# Nanobody mutations against a bacterial putative pterin-4-alpha-carbinolamine dehydratase

The target is a putative pterin-4-alpha-carbinolamine dehydratase from bacteria.

Target sequence: MVTDNESLPLARKRCIPCEGGVDPLTKEQAEELLKQLNPEWTLVEGAGLLARSFSFPNYKKTIIFVNKVAAIAEGENHHPDMTVSYDNVGVELSTHAIDGLSENDFIVAAKIDELEA

Starting nanobody, numbered sequentially rather than by an antibody scheme: QLQLVESGGGLVQAGGSLRLSCTASGSNRYMGWFRQGPGKEREFVAYIYIPDGRTYYADSVKGRFTISRDNAKNTLYLQMNSLKSEDTAVYYCAAIERVGEEWSVWGKGTRVTVSS

Predicted starting complex, target first:
């Protein structure tokens, strides 16, 4: 059953604009999608945010990573909040239009995971 | 070192209101309330995302409970209105200091009993 878009791995999917009035993912749905991500991704309990912290040996590599995430976010038109320090990037994903999580959050997270591969 | 101290628990009649407080002694990224009812697992109630003030609520408390924070005192509040017997629990304040961490700092809890 690999013949339609729903069977694609998250990193192969494209973000779809999330219309207001659509319900956020349930806890069960978010936890199932979380299983497809690097285990360092965390759901903030209450299912409102998907988060991961990334550490680097120096500022140059930190900023290279930030720019790669920015390129993914622009390509998908779905943008994380990033907290950047000398050697660390905190990445937090949510979907404002629905006050919660959508599949788009997990798609962007999965594409970020591939930056390390 | 982050420390959390809850207060404000007590006995209240169904339909009544109660305000819980949690004083924190450090920087936080997330602060929230959890509760554990008799014979149940600890469950999420509400949290606030400190950098921008976004709030999130469990479905069972939406419209009845309000989480807020006093920036000057680093104090978290839970205003509980229209209380029901199923709200009877020990309420815990909790915090996450950094992105990507689990809820790791917990208060000792304050007991709320809702009588019929």

All structures and outcomes here are computed predictions, untested by experiment.

## Candidate 1: Tyr56Ser

Tyr56Ser, at the end of the binder's CDR2 loop, is computed to be favorable. The tyrosine lies against target Gly48, whereas serine only grazes target Gly46. Binder Trp103 gains a hydrogen bond to the backbone of target Glu45, and binder Asp52 no longer sits near the like-charged target Asp81. Binder Tyr47 trades target Val44 for Ala47, while binder Arg54 eases away from target His96.

The smaller side chain may let the binder settle more comfortably against the target's loop. This candidate becomes the current lead.

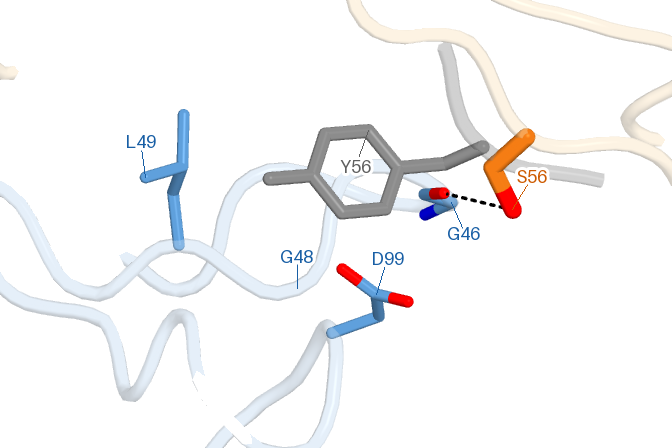
Tyr56Ser, with the old side chain in gray, the new one in orange, and target Gly46, Gly48 and Leu49 in blue. In every panel, a dashed line is a polar contact in that particular model; the text follows the consensus of the predictions, so the two can differ.

## Candidate 2: Arg29Phe

Arg29Phe, in CDR1, is expected to reduce affinity greatly. Arginine forms a hydrogen bond with target Thr83 and a salt bridge with target Glu92. Phenylalanine can supply neither, and the binder has no reliable predicted placement. In this background, those polar contacts appear important.

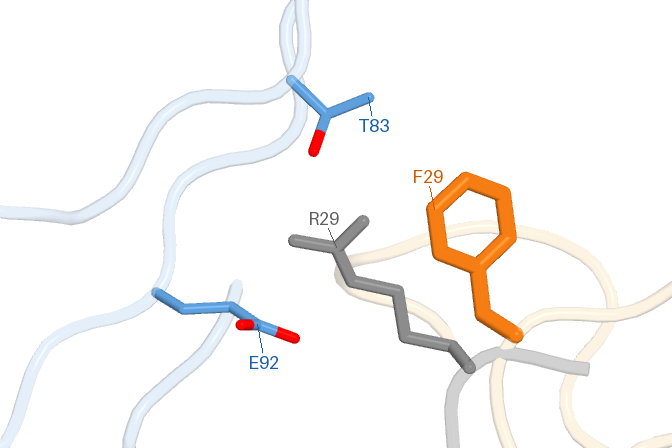
Arg29Phe beside target Thr83 and Glu92.

## Candidate 3: Glu102Trp

With Glu102Trp, in CDR3, the modelled interaction gets much weaker. Glutamate rests against target Thr42, but the tryptophan variant yields no trustworthy complex. The large indole ring may be hard to fit beside this target loop.

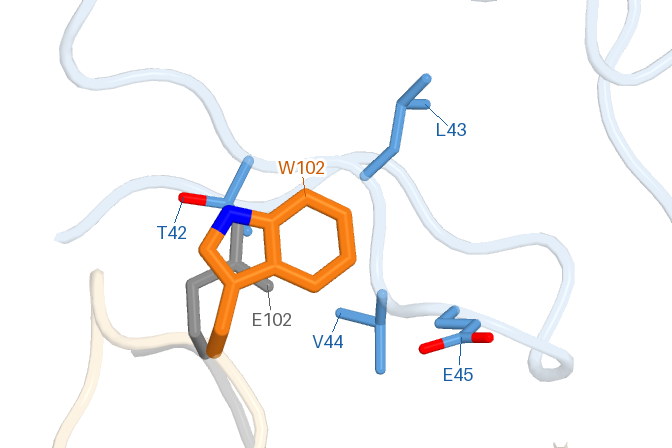
Glu102Trp superimposed on the current lead's pose, near target Thr42, Leu43, Val44 and Glu45.

## Candidate 4: Glu102Asp

Glu102Asp leaves predicted affinity about the same. The shorter acid exchanges contact with target Thr42 for a hydrogen bond to the backbone of target Glu45. Binder Tyr30 gains contact with target Glu92, but binder Arg29 and Tyr49 lose hydrogen bonds to target Thr83 and Glu92, respectively. Gains and losses seem to cancel, and Glu102 stays.

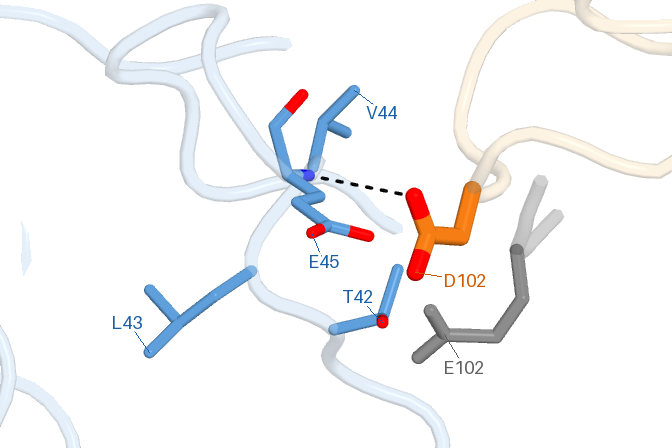
Glu102Asp alongside the target loop from Thr42 to Glu45.

## Candidate 5: Arg54His

Arg54His, in CDR2, is computed to be strongly unfavorable. In the current lead, arginine only brushes target Leu49, Asp81 and His96, yet with histidine the binder finds no convincing position. Such light contacts do not explain so large a loss, although arginine's reach and positive charge may matter near the acidic Asp81.

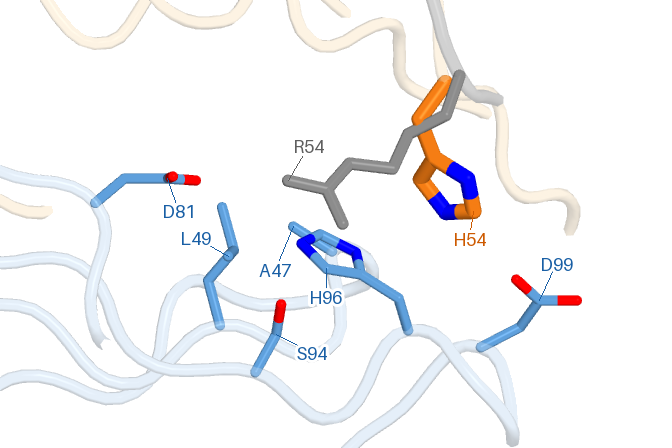
Arg54His overlaid on the current lead's pose, with target residues including Leu49, Asp81 and His96.

## Candidate 6: Tyr49Arg

The modelled interaction gets stronger with Tyr49Arg, also in CDR2. Tyrosine lies against target Glu92 and hydrogen-bonds to it, while arginine forms a salt bridge with the same strand residue. Binder Tyr30 also gains contact with Glu92, and binder Tyr47 with target Leu49.

Meeting the target's acid with a positive charge instead of a neutral hydroxyl is a plausible source of the gain. Tyr49Arg joins Tyr56Ser in the current lead.

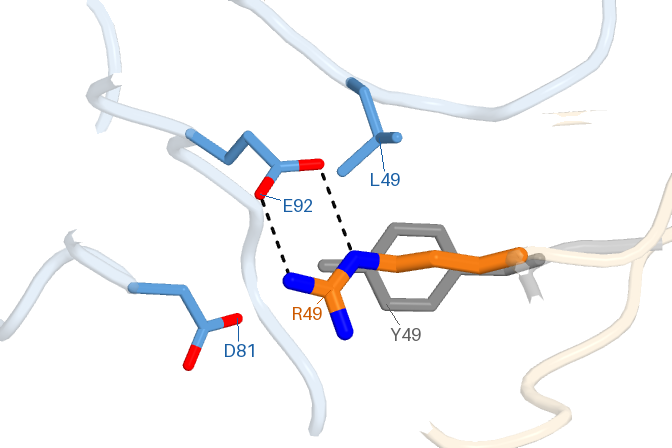
Tyr49Arg with target Leu49, Asp81 and Glu92.

## Candidate 7: Glu102Ser

Glu102Ser is computed to be roughly neutral. Both side chains make only glancing contact with target Thr42, and a new contact between binder Trp103 and target Glu45 brings no clear benefit. The negative charge at position 102 seems dispensable, but the mutation is not carried forward.

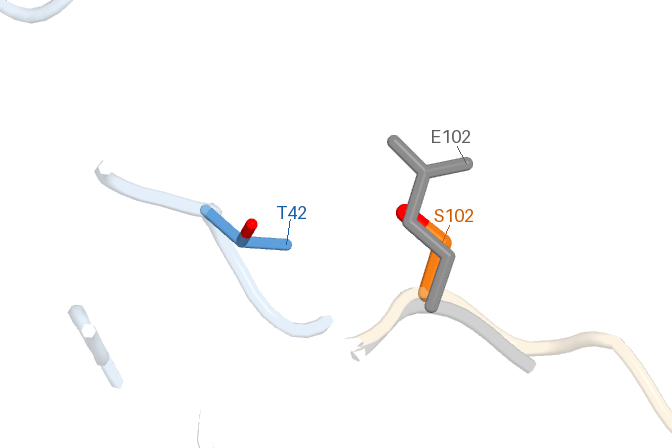
Glu102Ser next to target Thr42.

## Candidate 8: Trp103Phe

Trp103Phe, in CDR3, is expected to reduce affinity. Phenylalanine preserves the nonpolar contact with target Val44 but lacks the ring NH that tryptophan offers to the backbone of target Glu45. Losing that hydrogen bond probably contributes to the decline, and the current lead keeps tryptophan.

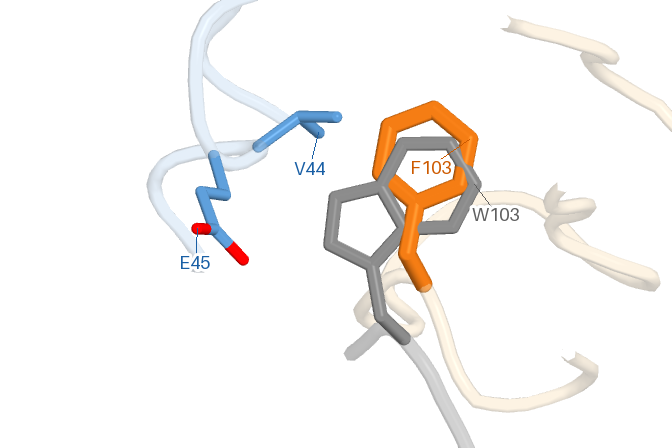
Trp103Phe beside target Val44 and Glu45.

## Candidate 9: Gly100Arg

Gly100Arg, in CDR3, makes the modelled interaction much weaker. Glycine's backbone hydrogen-bonds to target Thr42, whereas arginine finds no consistent partner and the binder shifts on the target.

In the new arrangement, binder Arg42 and Lys62 form salt bridges with target Glu45 and Asp99, and binder Glu101 meets target Ala51. However, binder Arg29 loses its hydrogen bond to target Thr83, Ser56 loses one to the backbone of target Gly46, and Tyr47 leaves target Leu49. The new salt bridges apparently cannot replace the original fit.

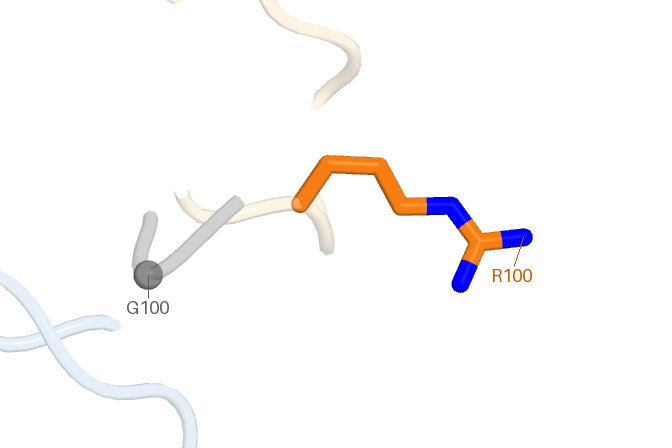
Gly100Arg with the earlier binder overlaid on the new pose and no target residue near enough to draw.

## Candidate 10: Arg29His

Arg29His is expected to enhance affinity. Histidine hydrogen-bonds to target Glu92, replacing arginine's salt bridge to that residue and its hydrogen bond to target Thr83. Binder Ser56 also loses its hydrogen bond to the backbone of target Gly46.

These contacts do not explain the gain. One possibility is that, with binder Arg49 already paired to Glu92, a compact ring suits the site better than a second long, charged side chain. The current lead now carries Tyr56Ser, Tyr49Arg and Arg29His.

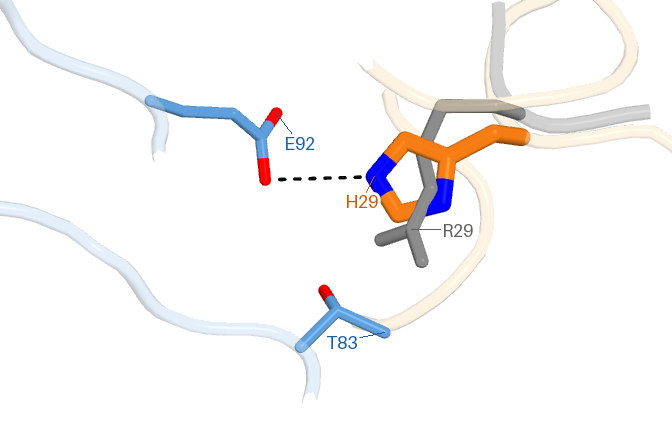
Arg29His near target Thr83 and Glu92.

## Candidate 11: His29Asn

His29Asn is computed to be highly unfavorable. The hydrogen bond to target Glu92 gives way to a marginal contact, and binder Tyr47 leaves target Leu49 for a hydrogen bond to the backbone of target Ala47. Asparagine is polar but may be too small to fill this site, so His29 remains.

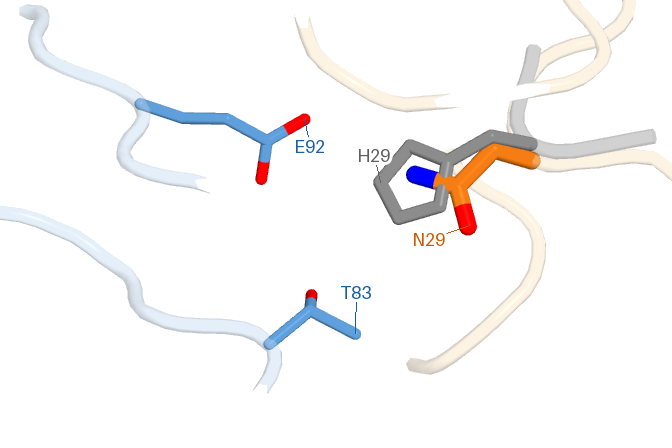
His29Asn with target Thr83 and Glu92.

## Candidate 12: Trp103Pro

The modelled interaction gets far weaker with Trp103Pro. Tryptophan sits against target Val44 and Glu45 and hydrogen-bonds to the latter's backbone, while the proline variant cannot be placed with confidence. Proline removes both the broad ring surface and the hydrogen bond donor, and it may also distort CDR3.

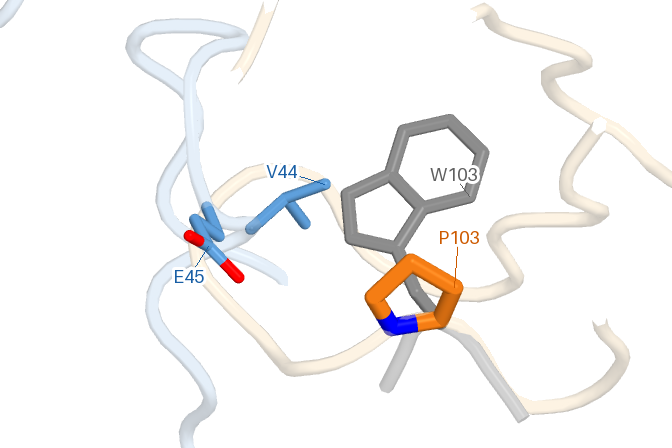
Trp103Pro superimposed on the current lead's pose, by target Val44 and Glu45.

## Candidate 13: His29Phe

His29Phe is expected to leave affinity essentially unchanged. Phenylalanine rests against target Glu92 where histidine makes a hydrogen bond, suggesting that a ring's shape can serve here without that bond. The current lead keeps histidine.

Candidate 2 also has Phe29 and fares very poorly, yet it differs from this candidate only in having Tyr49 instead of Arg49. A reasonable inference is that position 29 can give up its charge once Arg49 supplies a positive partner for Glu92.

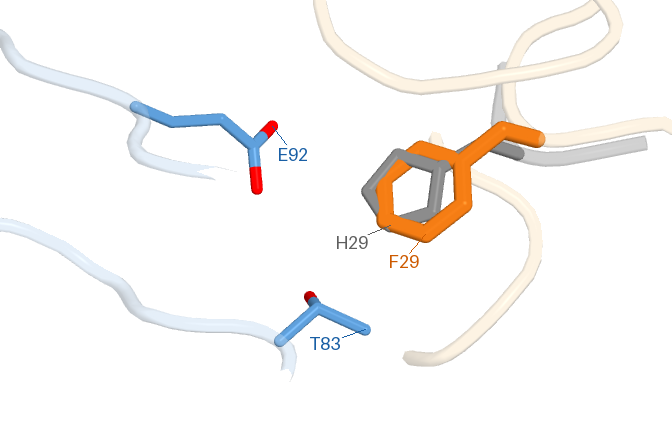
His29Phe next to target Thr83 and Glu92.

## Candidate 14: Gly100Ala

Gly100Ala is expected to reduce affinity sharply. Alanine contacts target Ala51 and Arg52, but the backbone hydrogen bond to target Thr42 disappears. Binder Tyr47 again swaps target Leu49 for a hydrogen bond to the backbone of target Ala47. Even a methyl group seems enough to disturb the fit.

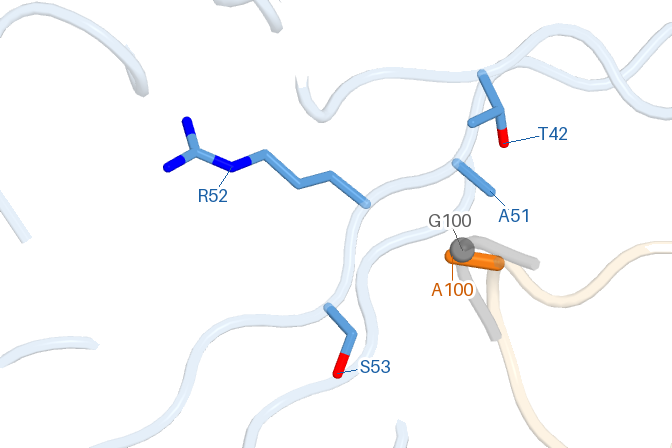
Gly100Ala among target Thr42, Ala51, Arg52 and Ser53.

## Candidate 15: Gly100Asn

Gly100Asn is computed to be very unfavorable. Asparagine lies against target Arg52 and Ser53, and the bond to target Thr42 is lost, as it is with arginine and alanine. That bond may require a close approach or a backbone conformation that glycine most easily allows. Gly100 stays.

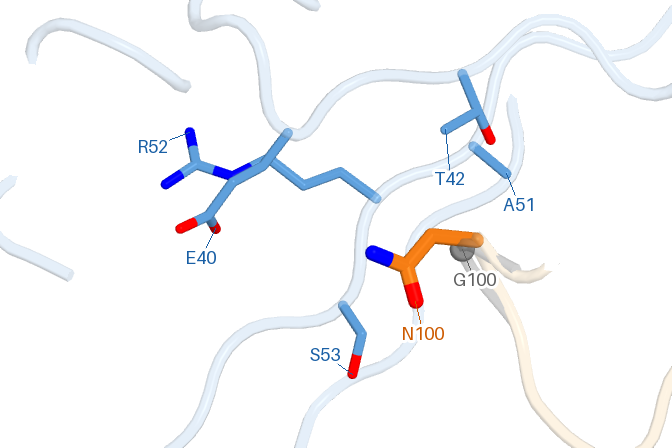
Gly100Asn with target residues including Thr42, Arg52 and Ser53.

## Candidate 16: Val99Lys

With Val99Lys, in CDR3, the modelled interaction becomes much weaker. Valine nestles against Gly90 and Glu92 on a target strand, whereas lysine gives no dependable binding arrangement. The surface over Gly90 probably suits a short, nonpolar side chain, and a nearby acid does not guarantee that added positive charge helps.

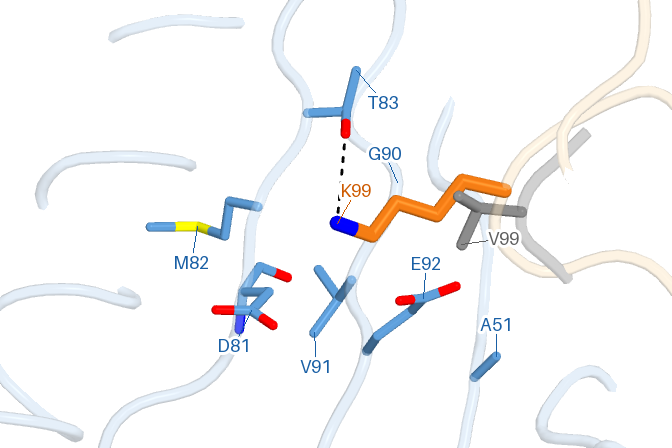
Val99Lys near target Thr83, Gly90, Val91 and Glu92.

## Candidate 17: Glu102Pro

Glu102Pro makes little difference to the modelled interaction. Glutamate's contact with target Thr42 vanishes, and proline makes no lasting contact of its own, so that interaction seems to contribute little. The mutation is not kept.

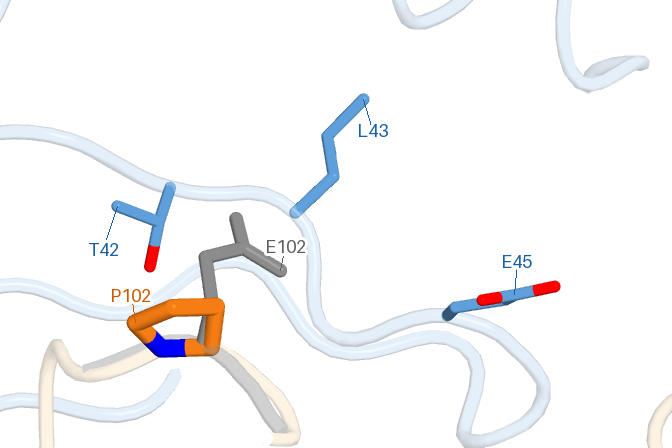
Glu102Pro beside target Thr42, Leu43 and Glu45.

## What this target wants from a binder

The best design overall is candidate 10, which combines Arg29His, Tyr49Arg and Tyr56Ser. Its modelled interaction is much stronger than that of the starting nanobody, although confidence in the predicted interface is moderate.

Final sequence: QLQLVESGGGLVQAGGSLRLSCTASGSNHYMGWFRQGPGKEREFVAYIRIPDGRTSYADSVKGRFTISRDNAKNTLYLQMNSLKSEDTAVYYCAAIERVGEEWSVWGKGTRVTVSS

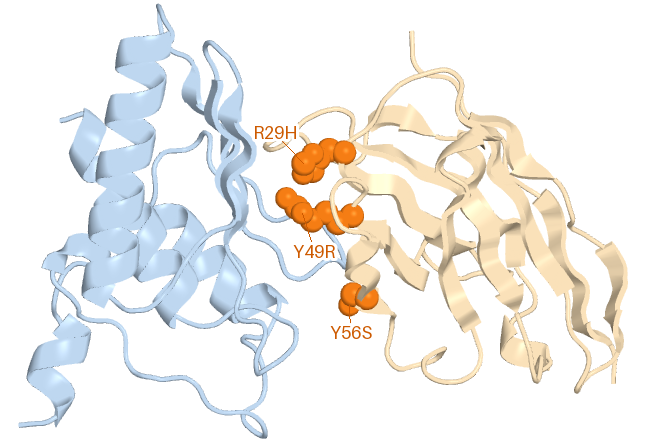
The whole final complex, with the target in pale blue, the binder in pale orange, and the His29, Arg49 and Ser56 side chains as orange spheres.

On the target's strands, the predictions favor a cluster around Glu92: a salt bridge from binder Arg49, hydrogen bonds from binder His29 and Tyr30, and a compact, nonpolar Val99 that also covers target Gly90. With Arg49 present, histidine or phenylalanine suits binder position 29. Arginine is preferred to histidine at binder position 54, where in the final design it pairs with target Asp81 and hydrogen-bonds to target His96.

Along the target loop from Thr42 to Leu49, they favor glycine at binder position 100 for its backbone bond to Thr42, tryptophan at 103 for its ring surface and bond to Glu45, and serine over tyrosine at 56. Binder Tyr30, Phe34, Phe44 and Tyr47 line this loop, and binder Arg42 forms a salt bridge with target Glu45, though no candidate tests these positions.

Binder position 102 is more forgiving, accepting glutamate, aspartate, serine or proline, but not tryptophan. The predictions also favor avoiding a side chain at 100, lysine at 99, asparagine at 29, phenylalanine or proline at 103, and combinations that leave target Glu92 without a positive partner.